Student: The target is the probable transcriptional regulatory protein HMPREF0357_10480, from bacteria.

Its sequence, possibly one domain of the protein, is: MGRAFEVRKASMQKTAAAKTKVYSRYGKEIYMAAKAGIPDPEMNVGLKRIIDEARTKQVPADVIKRAIDKAKGGSEENYHAVRYEGFGPGASSFIVECLTDNDNRTYSEVRNCFTKSKGKIGVNGSVVHGYEHVGLLSFESSDEETIMEILLENEVDLIDIEQEEGHMTVTVDTTSLHKAKEALESKLGEIQFDVLEITYLPNEYVTVEGEDADNFRKIQAMFDEVEDIQEVYHNVKFED

The starting minibinder, 69 residues long, is: MPEFESEEEAREYKAALAERLLALLEREPNEEVREWFMQHFAAAAGEEDAEQAVETLGMILEDYQAFKQ

Co-folded model of the target and the binder:
């Protein structure tokens, strides 16, 4: 199993587990877009864009409606993004992306996740250099040359492309994810993507065993309980 | 975290802890590290609830001391 397989597997396992976090994230983003302008997607391009994205992620309509209504109701919440980094059990590391309206609460809760799981919160920059911040696409295809040609022809900032067992894994600059999707679908018709996301890809995967595996499961469960945390990235590969 | 018998006691402890931590951070030679801790220090020091501020400042101090080891 090569790197492309491990990247695809990790992304798909993460996506299957994360529905509640996806809904929370889009609820906050829709609220902020609605609050920043007119709370009507027909009159607010930023709001329409984020709603369309939410729909592609299967965010329920009532989540979308509640977020818009909250913005109309004069709520004073003001969310902003904050990123934490830390060292987990064994050789594991984490990048933790949050949307928060209270920096003190978020720092304390994220720090607690690390310390309770025998890890340590780090200074930003201490972990992220072991990762690449990229756009990632995965779909069924065996024709690497055609995919590469389409992407280069459309000036997509391609970082890597690899075919493995009938699946294409394409890594692009974060700013090229949408362009890559559009270029591919324009030439090949609608594609069923297994993976279509902005992510942090670890340069190397590690394994955890024994007590370190127990602590790894614990820190992930604790991250899931923190409402401010929206995305968690790590370098641990799963063994079957 | 200390337990306080009054709001004034908590505020005095907060002020002393904030002064100590600020002095340490101002001497940090690595700019990126200093800015990371300063950002969290500023948020914690601005917290109106003195007991909450003390708790967070204490966490920041512990993390900075661990980083220096």
């Amino acid at each position: 199993m090569g790197r492309a397989f491990e990247v695809r597997k990790a992304s798909m396992q993460k996506t299957a587990a994360a529905k509640t976090k996806v809904y929370s994230r889009y609820g906050k983003e829709i609220y902020m877009a609605a609050k920043a302008g007119i709370p009507d997607p027909e009159m607010n391009v930023g709001l329409k864009r984020i709603i369309d994205e939410a729909r592609t992620k299967q965010v329920p309509a009532d989540v979308i409606k509640r977020a818009i209504d909250k913005a109309k109701g004069g709520s004073e919440e003001n969310y902003h993004a904050v990123r934490y980094e830390g060292f987990g059990p064994g050789a594991s590391s984490f990048i933790v992306e949050c949307l928060t309206d209270n920096d003190n609460r978020t720092y304390s809760e994220v720090r607690n996740c690390f310390t309770k799981s025998k890890g340590k919160i780090g200074v930003n920059g201490s972990v992220v250099h072991g990762y690449e911040h990229v756009g990632l696409l995965s779909f069924e295809s065996s024709d690497e040359e055609t995919i590469m040609e389409i992407l280069l022809e459309n000036e997509v900032d391609l970082i890597d492309i690899e075919q493995e067992e009938g699946h294409m894994t394409v890594t692009v600059d974060t700013t090229s994810l949408h362009k890559a999707k559009e270029a591919l679908e324009s030439k090949l018709g609608e594609i069923q993507f297994d993976v279509l996301e902005i992510t942090y890809l670890p340069n190397e995967y590690v394994t955890v065993e024994g007590e370190d595996a127990d602590n790894f499961r614990k820190i992930q469960a604790m991250f899931d309980e923190v409402e401010d945390i929206q995305e968690v990235y790590h370098n641990v590969k799963f063994e079957d | 975290m200390p337990e306080f018998e009054s709001e004034e006691e908590a505020r005095e402890y907060k002020a002393a802890l904030a002064e100590r931590l600020l002095a340490l951070l101002e001497r940090e030679p690595n700019e990126e590290v200093r800015e990371w801790f300063m950002q969290h220090f500023a948020a914690a020091a601005g917290e109106e609830d003195a007991e909450q501020a003390v708790e967070t400042l204490g966490m920041i101090l512990e993390d900075y001391q661990a980083f220096k080891q």

Which site does it face?

Tutor: The target offers a helical stretch carrying Asn104, Tyr107, Ser108 and Arg111, a strand carrying Tyr84, and a loop from Lys120 to Asn124. The binder meets them with its second and third helices. Every structure and every effect on binding here is computed rather than measured.

Student: The binder's Trp36, in helix 2, rests against the target's Tyr84, Val123 and Asn124. What does W36F do?

Tutor: It underperforms in silico, so the starting design remains the incumbent, our best so far. The model cannot place the mutant reliably. Phenylalanine may be too small to span strand and loop as tryptophan does.

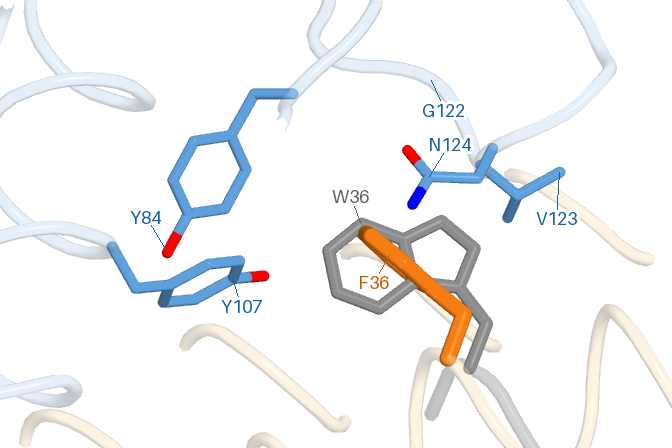
W36F is shown beside the target's Tyr84, Val123 and Asn124, with the old side chain gray, the new one orange and target residues blue. Only one of the repeated predictions is pictured each time, with dashes for its possible hydrogen bonds; some don't hold up in repeat predictions, and the text doesn't count them.

Student: What about W36H/A66I/F67Y? Besides Trp36, it changes two helix 3 residues: Ala66, which grazes the target's Lys120, and Phe67, which leans on its Val123.

Tutor: By the model, this design is less likely to bind, and its position on the target is uncertain. More polar rings may suit the hydrophobic Val123 poorly, but no single mutation can be blamed.

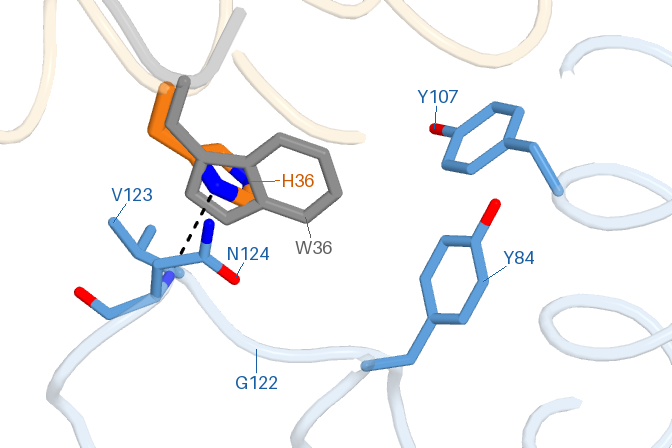
W36H appears with the target's Tyr84, Val123 and Asn124.

Student: Ile60, in binder helix 3, touches the target's Tyr107. How does I60V fare?

Tutor: The modelled interface improves greatly, and this design becomes the incumbent. Val60 still touches Tyr107, and the binder's Thr56 now reaches the target's Asn104. Removing one carbon may let the helix settle closer while keeping a hydrophobic surface against the ring.

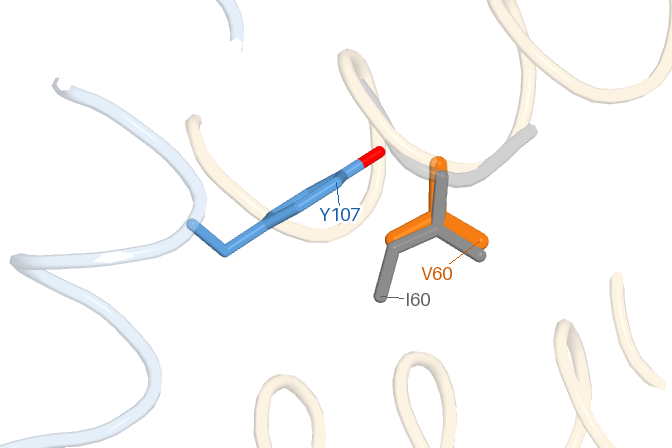
I60V is drawn against the target's Tyr107.

Student: With Val60 carried forward, what of H40N? The binder's His40, in helix 2, contacts the target's Tyr84 and Tyr107.

Tutor: It underperforms badly in silico. Asn40 keeps only Tyr107. The binder's Ala43 and Ala44 lose their backbone hydrogen bonds to the target's Asn104, although Thr56 gains a hydrogen bond to it. A small polar amide probably covers Tyr107 poorly, letting the helix shift.

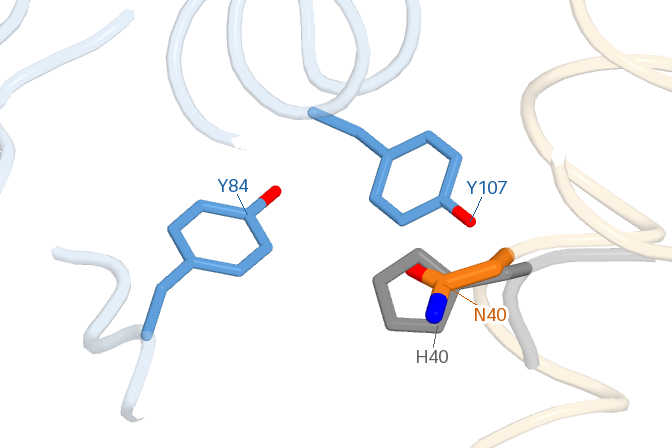
H40N is shown with the target's Tyr84 and Tyr107.

Student: And A44H, at one of those helix 2 alanines bonded to the target's Asn104?

Tutor: The model makes binding far less likely and finds no dependable arrangement. A backbone bond needs a close approach, so there may be no room for a ring here.

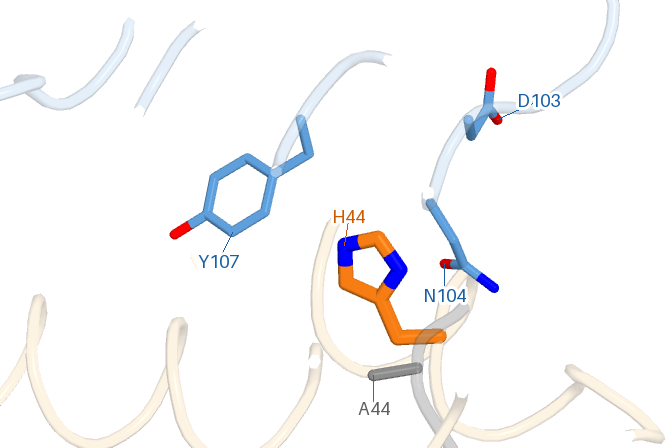
A44H appears near the target's Asp103, Asn104 and Tyr107.

Student: The incumbent's Met59, in helix 3, lies across the target's Tyr107, Ser108 and Arg111. What happens with M59L?

Tutor: It performs about the same in silico, so methionine stays. Leu59 lies against Ser108 and Arg111 and trades packing on Tyr107 for a backbone hydrogen bond to it. The two similarly sized hydrophobic side chains seem to serve equally well.

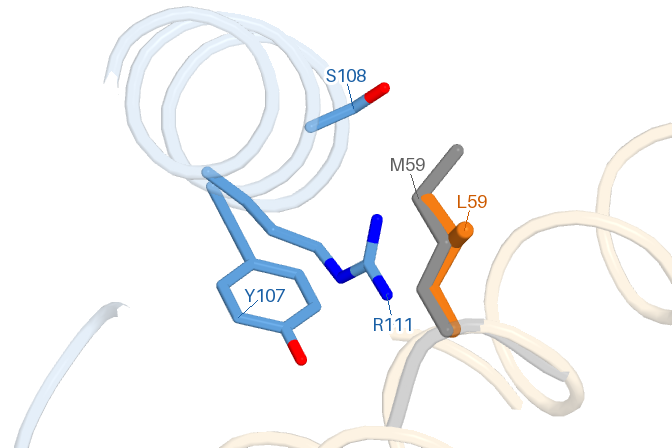
M59L is drawn with the target's Tyr107, Ser108 and Arg111.

Student: F37T/A44L/M59Q changes Ala44 and Met59 again, along with Phe37 of helix 2, which sits against the target's Val123. What is predicted?

Tutor: The modelled interface deteriorates sharply, leaving no trustworthy complex to inspect. Lost hydrophobic cover at 37 or 59, or crowding at 44, could each contribute.

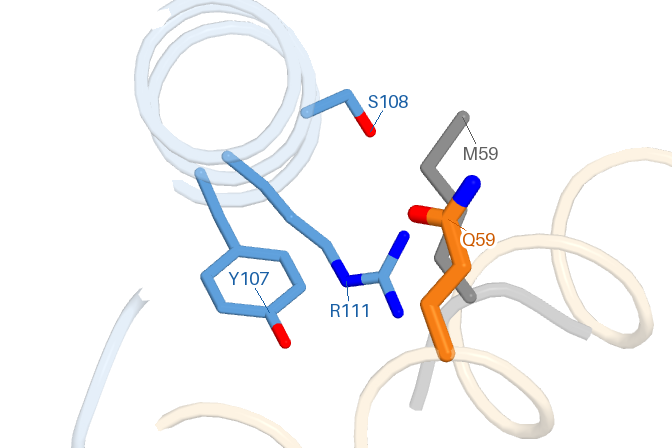
M59Q is shown facing the target's Tyr107, Ser108 and Arg111.

Student: Ala43, in binder helix 2, makes a backbone hydrogen bond to the target's Asn104. How about A43V?

Tutor: That design is far less likely to bind, by the model. Val43 keeps the bond and presses against Asn104, but the binder's Ala44 and Thr56 both lose their contacts with that residue. Valine branches right beside the backbone, which may push its neighbors out of place.

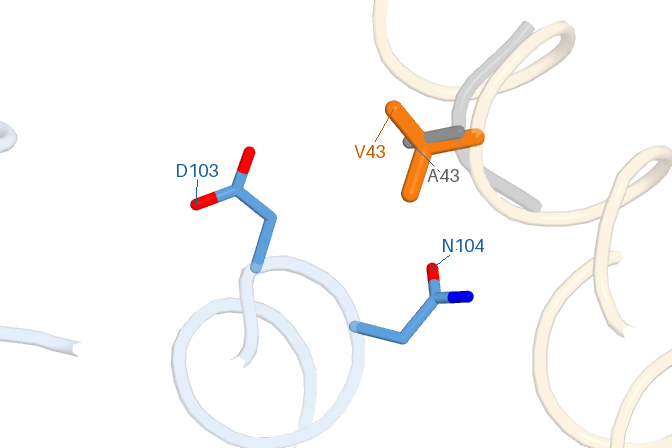
A43V appears beside the target's Asp103 and Asn104.

Student: What does F37Y/H40Y/F67I do? Both phenylalanines contact the target's Val123, while His40 meets its Tyr84 and Tyr107.

Tutor: It underperforms by a wide margin in silico. No reliable placement emerges, so contacts cannot explain the result. Reshaping three ring-bearing positions at once may spoil the fit.

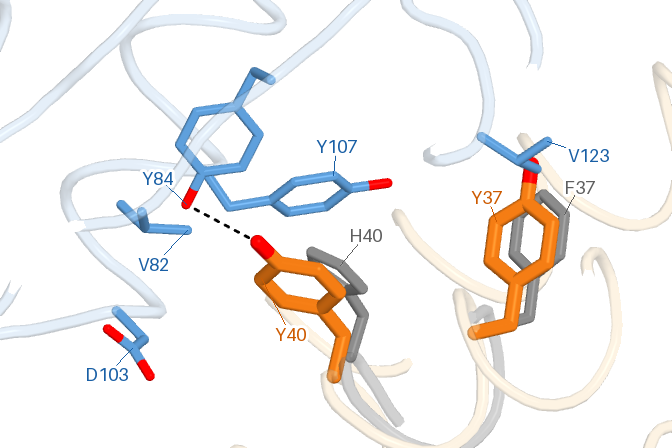
H40Y and F37Y are drawn with the target's Tyr84, Tyr107 and Val123.

Student: Asp63, in binder helix 3, hydrogen-bonds to the target's Tyr107, forms a salt bridge with its Arg111, and touches its Ile121. What about D63E?

Tutor: The modelled interface deteriorates severely, and the binder finds no clear position. The charge is unchanged, so reach is the likely problem: an extra carbon could keep the carboxylate from meeting Tyr107 and Arg111 together.

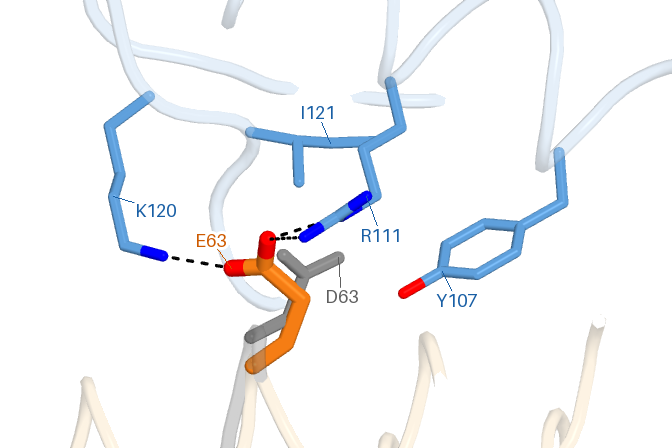
D63E is shown among the target's Tyr107, Arg111 and Ile121.

Student: How does R20K/H40L/M59Y fare? The binder's Arg20, in helix 1, has no lasting target contact. His40 meets the target's two tyrosines, and Met59 spans its Tyr107, Ser108 and Arg111.

Tutor: It outperforms the incumbent in silico, so all three mutations join Val60. Lys20 also makes no lasting contact. Leu40 touches Tyr107 but not Tyr84, while Tyr59 keeps methionine's partners and adds a backbone hydrogen bond to Tyr107. The binder's Ala66 gains a backbone hydrogen bond to the target's Lys120, and Trp36 loses a hydrogen bond to the target's Asn124. Better hydrophobic cover around Tyr107 is a plausible reason, though the credit cannot be divided. Contact between position 40 and Tyr84 appears dispensable.

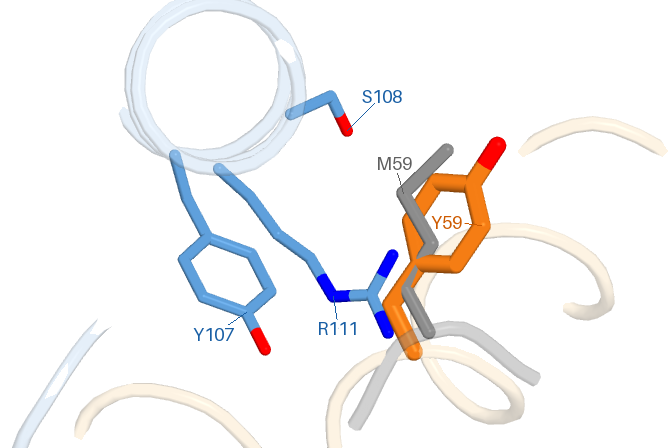
M59Y appears with the target's Tyr107, Ser108 and Arg111.

Student: Returning to the binder's Ala43 and its backbone bond to the target's Asn104, what does A43N do?

Tutor: The modelled interface improves, making this the incumbent. Asn43 keeps the bond. Elsewhere, the binder's Val33 picks up contact with the target's Val123, Trp36 hydrogen-bonds to the backbone of the target's Gly122, and Val60 makes a backbone hydrogen bond to the target's Tyr107. Asparagine is polar and branches farther out than valine, so it may suit this polar spot and let both helices settle.

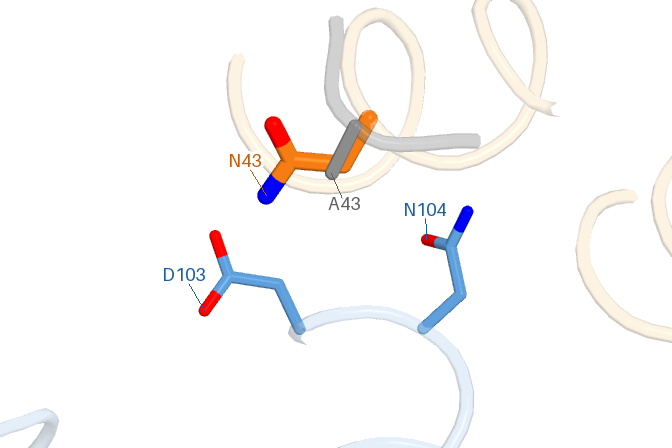
A43N is drawn next to the target's Asp103 and Asn104.

Student: And Y59W, where the binder's tyrosine covers the target's Tyr107, Ser108 and Arg111?

Tutor: By the model, it is about as likely to bind, so Tyr59 stays. Trp59 keeps the same contacts. The binder's Asn43 now touches the target's Asp103, but Trp36 loses its bond to Gly122 and Thr56 its contact with Asn104 on the target. The larger ring seems to fit without a net benefit.

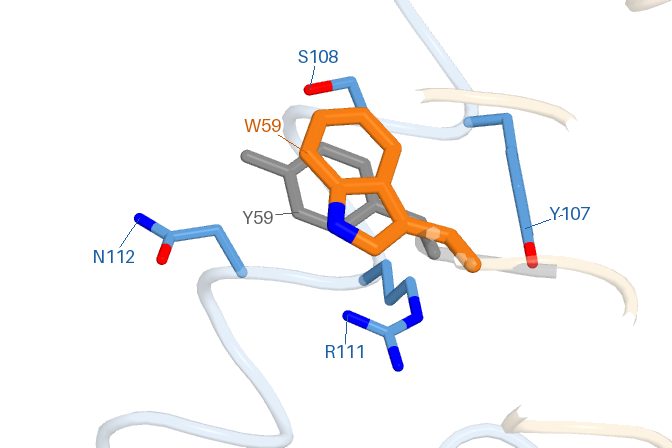
Y59W is shown with the target's Tyr107, Ser108, Arg111 and Asn112.

Student: E32I/L40M/A44E lies entirely in binder helix 2. Glu32 brushes the target's Val123, Leu40 rests on its Tyr107, and Ala44 bonds to its Asn104. What follows?

Tutor: The design underperforms heavily in silico and cannot be placed with confidence. Glutamate at 44 might crowd the site or repel the target's nearby Asp103, though the other mutations may matter too.

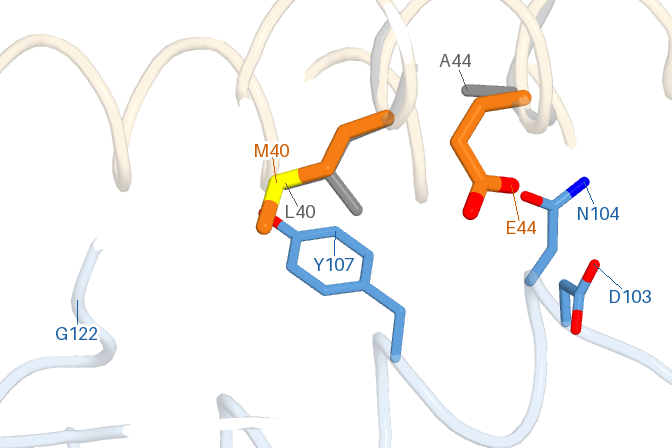
A44E and L40M are laid onto the earlier design's pose, near the target's Asp103, Asn104, Tyr107 and Gly122.

Student: What about E32N alone, at that glancing contact with the target's Val123?

Tutor: The modelled interface holds about level, and the incumbent stands. Asn32 also only skims Val123, which suggests that this edge position contributes little.

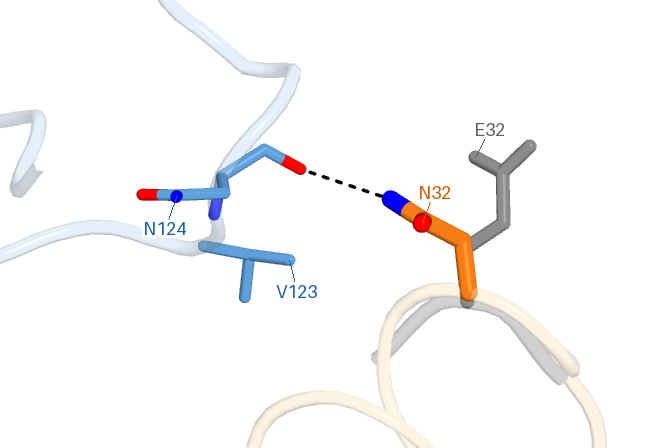
E32N appears near the target's Val123 and Asn124.

Student: Which design is best overall?

Tutor: The one carrying R20K/H40L/A43N/M59Y/I60V. By the model, it is far more likely to bind than the start, and its interface is predicted with confidence.

Its sequence is: MPEFESEEEAREYKAALAEKLLALLEREPNEEVREWFMQLFANAAGEEDAEQAVETLGYVLEDYQAFKQ

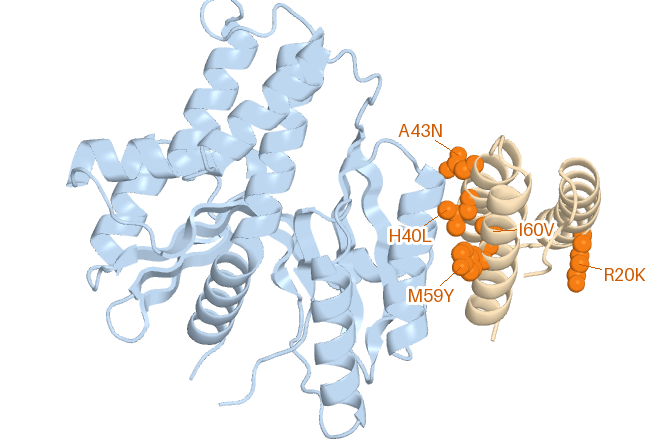
The whole final complex is shown with the target pale blue, the binder pale orange and the side chains that differ from the start as orange spheres.

Student: So what does this target want from a binder?

Tutor: The predictions favor well-fitted hydrophobic cover around the target's Tyr107. On the binder, that means valine rather than isoleucine at 60, with leucine at 40 and tyrosine or tryptophan at 59, although the separate benefits of 40 and 59 are unresolved. The binder's Glu62 and Asp63 pair with the target's Arg111, and the shorter acid is strongly preferred at 63.

At the target's Asn104, the favored design makes backbone hydrogen bonds from Asn43 and a small Ala44, with Thr56 alongside. At the target's Val123, it gathers the hydrophobic Val33, Trp36, Phe37 and Phe67.

The predictions disfavor a smaller ring at 36, asparagine at 40, valine at 43 and glutamate at 63. They also argue against bulk at 44, where every design with a larger residue fares much worse, though only histidine is tested alone.